Q: The target is the small subunit of nitrite reductase (NAD(P)H) from Verrucomicrobiota: MKKVAQTPFNKICEMNDIPHNAGVCALVDGKQIALFRIGDENELYAISNYDPFSKANVISRGIVGTMGEIPKVASPIYKQQFNLTNGQCIDNPKVSIPTYPIREQGGVVYVSAIENC

The starting binder is a nanobody, numbered sequentially along its chain: DVQLVESGGGLVQPGGSLRLSCAASGRTFRRSIVGWFRQAPGKAREFVVAINRFDSTDDAVSLEGRFTISRDNAKNTVYLQINSLRPEDTAVYYCASQRGYTDELDDDQSWYNYWGQGTLVTVSS

A model of the two together, with the target as the first chain:
Amino acid sequence: MKKVAQTPFNKICEMNDIPHNAGVCALVDGKQIALFRIGDENELYAISNYDPFSKANVISRGIVGTMGEIPKVASPIYKQQFNLTNGQCIDNPKVSIPTYPIREQGGVVYVSAIENC
Amino acid sequence: DVQLVESGGGLVQPGGSLRLSCAASGRTFRRSIVGWFRQAPGKAREFVVAINRFDSTDDAVSLEGRFTISRDNAKNTVYLQINSLRPEDTAVYYCASQRGYTDELDDDQSWYNYWGQGTLVTVSS
């Protein structure tokens, strides 16, 4: 009763394989997922690599930043910005892309292809 | 730099209650999994309870629901309410949080990346 069904995690890469304040694309159970390592505390985020505005898998090449305390990424094509915590497009809130569970153990990054809620 | 600081430990009588606090600086608890662990003298550190960003919790079954976690996002603080205290609850209590972004609650301490220094709870026998 106290436990939710366990989310499957895949071992993907080492944390140092993700450039600081930048992203890489990983293939996780057939999905292209952009992984980001951000800030002095190496916070990790995982979001769909698909940019619905340009219809291309390019989010991992985006420029990271913050809006207040909100981490974000700007797509390299049309510069649409996505909130890394929930996938919502900042400039067009009716559009969002999925985010994915990500965690780290002993310097190794694990990602699930089961979308965050 | 991330710091987690536990407080509220002390000496209590059997059957009593105690609330521990864990305040964070250098990162926010709002989006993080936070857990409580404890280590009794001469024993391994063990899982007590954890909370995710949606306030879903998971607690150790052996503790019979006597331990309740809660979060105050405005104060960037997590609490542990301990009820019906027993002598075997005597331990150093640790707050910990995970790096990453997941809703999966896990009792394996190796997923917790940031740890406090602990606060001692002593239950008189």

A: All structures and binding outcomes here are predicted by computation, and none is measured.

Q: Is predicted binding impaired by mutating the binder's arginine 31 to phenylalanine?

A: Not at all; it's enhanced. In CDR1, Arg31 rests against the target's Thr85, while Phe31 reaches both Thr85 and Ile70. A nonpolar ring probably suits this patch better than a charge. Binder Asp107 loses its salt bridge to target Lys3, but the mutant becomes the template.

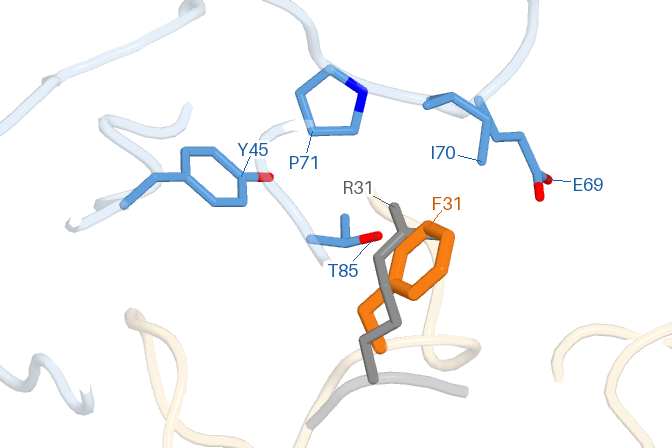
Arginine 31 to phenylalanine near target Ile70 and Thr85, with the old side chain gray, the new one orange and target residues blue. Each close-up shows one of several predicted models, with close polar atoms joined by dashes; only those that persist from model to model count as bonds in the text.

Q: Consider tyrosine 114 to phenylalanine. Does it raise, lower or preserve predicted binding?

A: Raises it, so the mutation joins the template. Tyr114 in CDR3 hydrogen-bonds to the backbone of target Glu41, whereas Phe114 only grazes that residue. The contacts don't explain the gain.

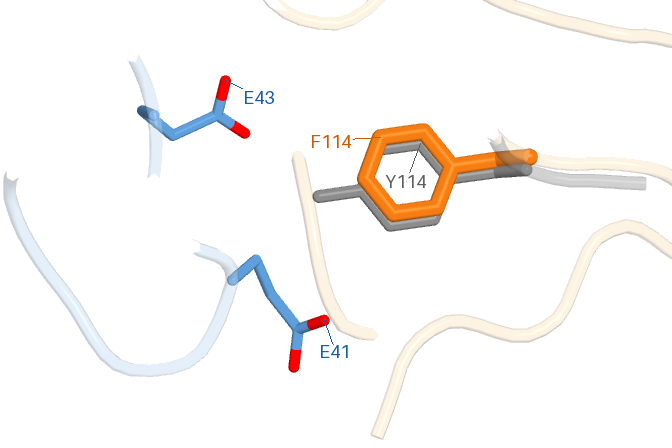
Tyrosine 114 to phenylalanine, with target Glu41 and Glu43.

Q: Tell me what arginine 27 to asparagine, threonine 28 to serine and phenylalanine 31 to threonine together do to predicted affinity.

A: They lower it, and the template stands. In CDR1, Asn27 trades a salt bridge with target Glu43 for a backbone hydrogen bond to Glu41. Ser28 bonds to Glu41 and touches Glu43, where threonine merely brushed Glu69. Thr31 gives up the ring's packing on Ile70 and Thr85. The losses plausibly outweigh the new bonds, though no single mutation can be blamed.

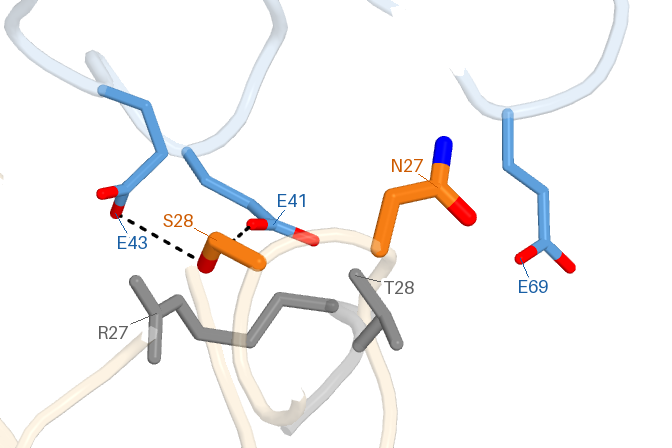
Threonine 28 to serine and arginine 27 to asparagine, with target Glu41, Glu43 and Glu69.

Q: Could asparagine 113 to alanine cost the binder some of its modelled grip?

A: Yes, the predicted grip loosens. Asn113 in CDR3 hydrogen-bonds to both the backbone and side chain of target Glu104, and alanine's methyl group can do neither. CDR1 contacts also shift, with Arg30 losing its salt bridge to target Glu69. Asparagine stays.

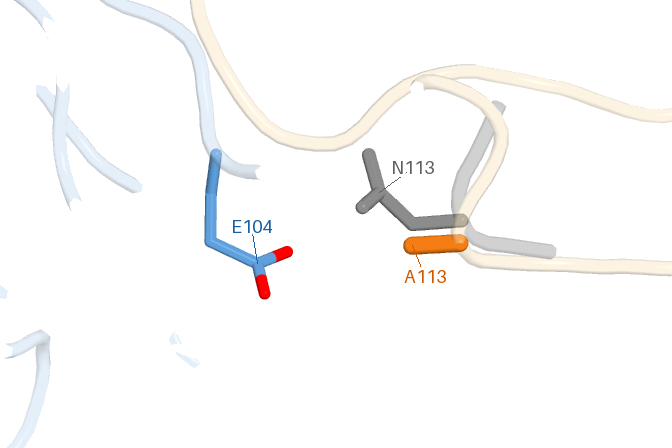
Asparagine 113 to alanine, with target Glu104.

Q: In what direction, if any, would tryptophan 111 to leucine move predicted binding?

A: Downward. This CDR3 tryptophan lies across the target's Arg103, Glu104, Gln105 and Tyr110. Leucine keeps only Arg103 and Gln105, suggesting that the surface needs a broader side chain. Binder Asp106 also switches its salt bridge from target Arg103 to Lys3. The template keeps tryptophan.

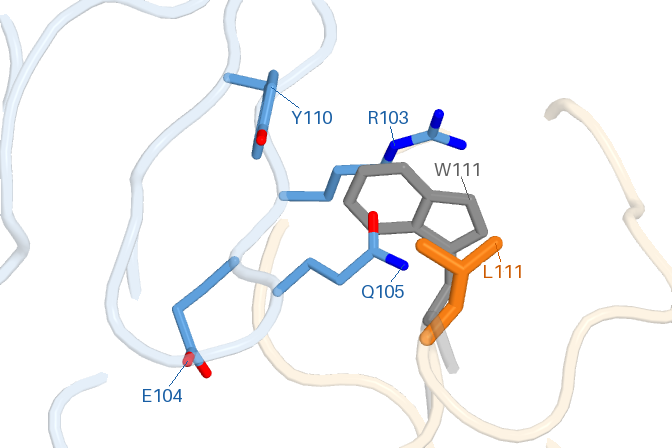
Tryptophan 111 to leucine, with target Arg103, Glu104, Gln105 and Tyr110.

Q: Would combining phenylalanine 31 to leucine, arginine 99 to lysine and tryptophan 111 to phenylalanine hurt the modelled grip?

A: Yes, it would weaken predicted binding greatly, so none is kept. Arg99 in CDR3 nestles against target Met15, Asn42 and Leu44, bonds to the backbones of Glu41 and Asn42, and forms a salt bridge with Glu104. Lysine retains the charge but only the packing on Asn42 and Leu44. Leu31 loses target Ile70, and Phe111 loses Glu104 and Tyr110. Each swap looks conservative, yet each sheds contacts, and this trial cannot apportion the damage.

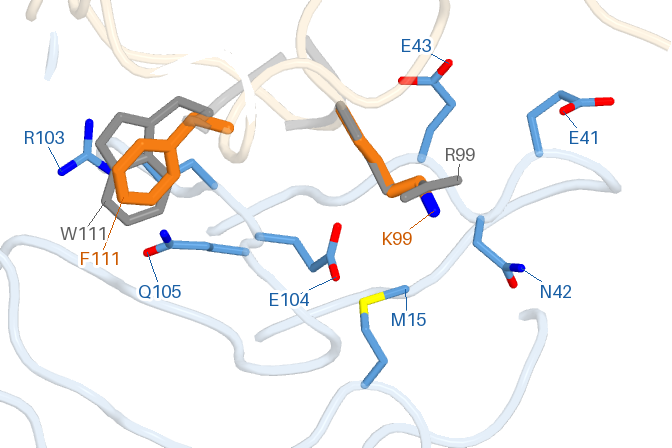
Arginine 99 to lysine and tryptophan 111 to phenylalanine, with target Met15, Glu41 to Glu43 and Arg103 to Gln105.

Q: Is predicted binding impaired by serine 110 to aspartate?

A: No, it's about preserved. Ser110 in CDR3 hydrogen-bonds to target Gln105, and Asp110 stays against that residue with a backbone hydrogen bond. One polar contact seems to stand in for another, and the template is unchanged.

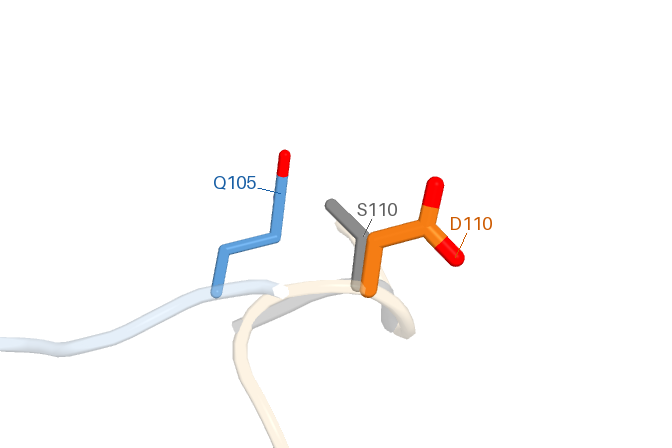
Serine 110 to aspartate, with target Gln105.

Q: Consider phenylalanine 114 to arginine. Does it raise, lower or preserve predicted binding?

A: Lowers it. Where phenylalanine hardly meets the target, arginine bonds to the Glu41 backbone and forms a salt bridge with Glu43, while binder Arg53 loses a bond to the target's Thr85 backbone. Both tyrosine and arginine bond to Glu41 yet trail phenylalanine, so polar contacts here may not repay the cost of shedding water. Phe114 remains.

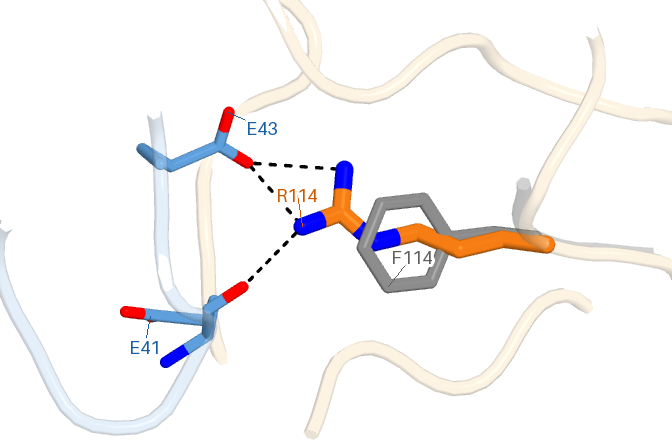
Phenylalanine 114 to arginine, with target Glu41 and Glu43.

Q: Tell me what serine 110 to glutamate does to predicted affinity.

A: Leaves it about unchanged. Glutamate hydrogen-bonds to target Gln105 as serine does, so this position appears tolerant of both length and negative charge. The template keeps serine.

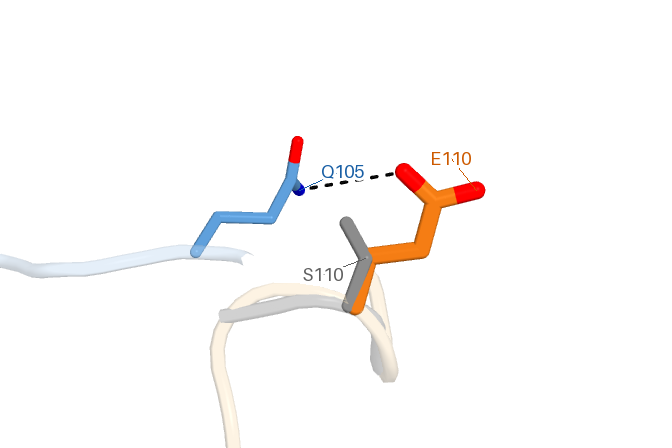
Serine 110 to glutamate, with target Gln105.

Q: Could serine 56 to glycine cost the binder some of its modelled grip?

A: No, the predicted grip stays much as before. Neither residue at this CDR2 position makes lasting contact with the target, so there is probably little to lose. The mutation is not carried forward.

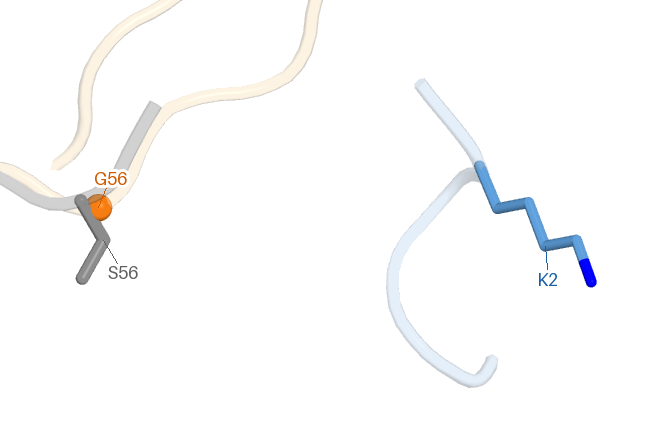
Serine 56 to glycine, with target Lys2.

Q: In what direction, if any, would arginine 99 to serine, aspartate 103 to threonine and tryptophan 111 to phenylalanine move predicted binding?

A: Steeply downward, and the template stands. The complex cannot be modelled reliably, so the new contacts are unknown. In CDR3, Asp103 only skims target Asn116 and Cys117, whereas Arg99 and Trp111 are extensively engaged. Shrinking those two is the likelier cause, though that is an inference.

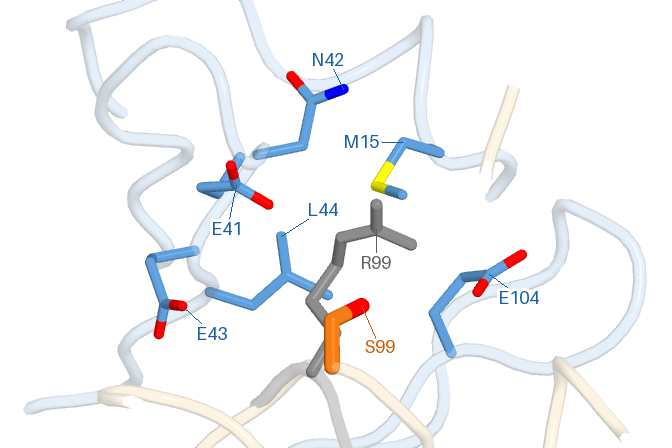
Arginine 99 to serine, with target Met15, Glu41 to Leu44 and Glu104.

Q: Would combining phenylalanine 54 to lysine, serine 110 to aspartate and asparagine 113 to glutamine hurt the modelled grip?

A: No, it would improve predicted binding, and all three enter the template. In CDR2, Phe54 has no stable contact, but lysine bonds to the backbone of the target's terminal Cys117. Asp110 leans on target Gln105 in place of serine's hydrogen bond. The longer Gln113 keeps asparagine's bonds to target Glu104 and adds packing. Elsewhere, binder Thr102, Glu104 and Asp108 gain contacts with target Arg103, Phe9 and Gln105, respectively. Asp110 alone makes little difference, which points toward the other mutations or the combination, without singling one out.

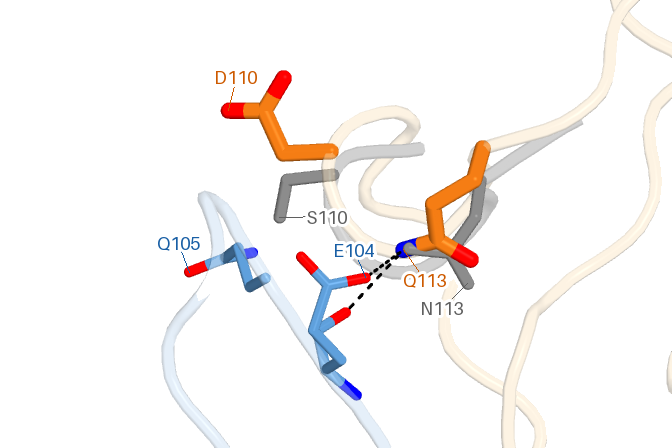
Asparagine 113 to glutamine and serine 110 to aspartate, with target Glu104 and Gln105.

Q: Is predicted binding impaired by tryptophan 111 to phenylalanine on its own?

A: Yes, severely. The smaller ring holds target Arg103 and Gln105 but loses Glu104 and Tyr110, as leucine does. The contacts of binder Thr102 with target Arg103 and of binder Asp108 with target Gln105 also vanish. Being aromatic is apparently not enough, and tryptophan stays.

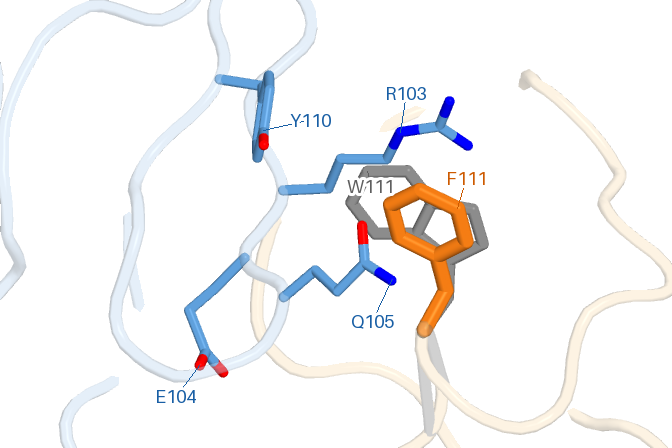
Tryptophan 111 to phenylalanine, with target Arg103, Glu104, Gln105 and Tyr110.

Q: Consider arginine 99 to valine. Does it raise, lower or preserve predicted binding?

A: Lowers it. Valine touches target Leu44 and pairs with it backbone to backbone, but loses arginine's links to Met15, Glu41, Asn42 and Glu104. This site probably rewards long reach combined with several hydrogen-bond donors, so Arg99 is retained.

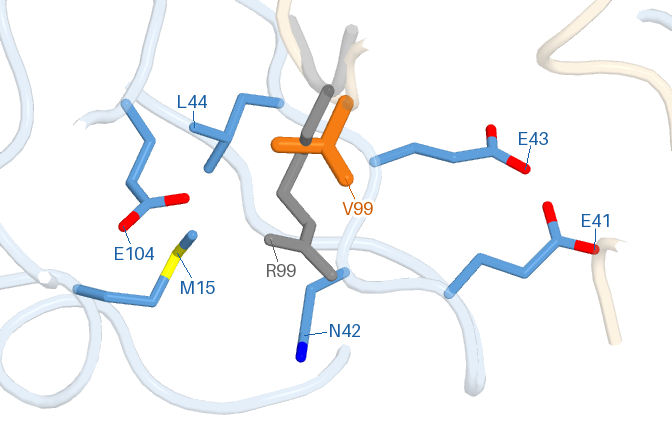
Arginine 99 to valine, with target Met15, Glu41 to Leu44 and Glu104.

Q: Tell me what aspartate 106 to glutamine does to predicted affinity.

A: Lowers it, leaving the template as it is. Asp106 in CDR3 forms a salt bridge with target Arg103, while neutral glutamine only brushes Arg103 and Met1. Neighboring contacts with target Arg103, Phe9 and Gln105 disappear too, so the charge pair may help seat the loop.

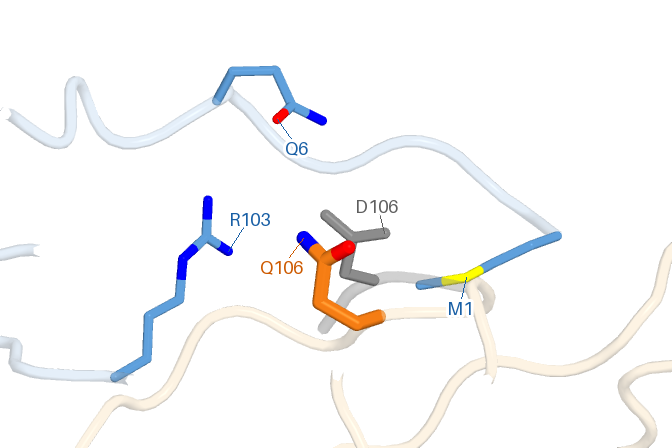
Aspartate 106 to glutamine, with target Met1, Gln6 and Arg103.

Q: Which design comes out best overall?

A: The template carrying Phe31, Lys54, Asp110, Gln113 and Phe114. It is predicted to bind far better than the start, with a confidently modelled interface.

Its sequence is: DVQLVESGGGLVQPGGSLRLSCAASGRTFRFSIVGWFRQAPGKAREFVVAINRKDSTDDAVSLEGRFTISRDNAKNTVYLQINSLRPEDTAVYYCASQRGYTDELDDDQDWYQFWGQGTLVTVSS

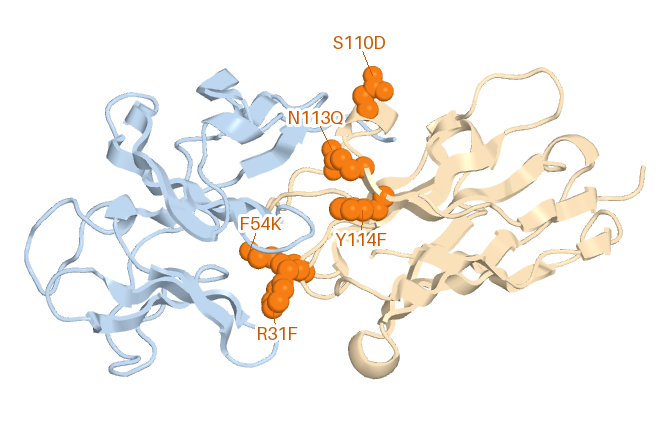
The final complex, with the target pale blue, the binder pale orange and side chains that differ from the start as orange spheres.

Q: What does this target want from a binder?

A: The predictions favor a CDR3 that grips the target strand from Ile102 to Gln105. That means a broad tryptophan at 111, an arginine at 99 bridging the target's Asn42 region and Glu104, an acid at 106 facing target Arg103, and an amide at 113 bonding to target Glu104. Binder Tyr101, against target Tyr45, Thr85 and Ile102, and binder Glu104, against target Gln6, Thr7 and Phe9, also contribute contacts, though neither is varied.

Phenylalanine is favored at 31, against target Ile70 and Thr85, and at 114. Binder Arg27 and Arg30 pair with target Glu43 and Glu69, and Lys54 reaches Cys117, but their individual value is unresolved. Positions 56 and 110 tolerate the substitutions tried.

The predictions argue against shrinking residues 99 or 111, removing the charge at 106 or the amide at 113, and assuming that extra polar contacts at 114 mean tighter binding.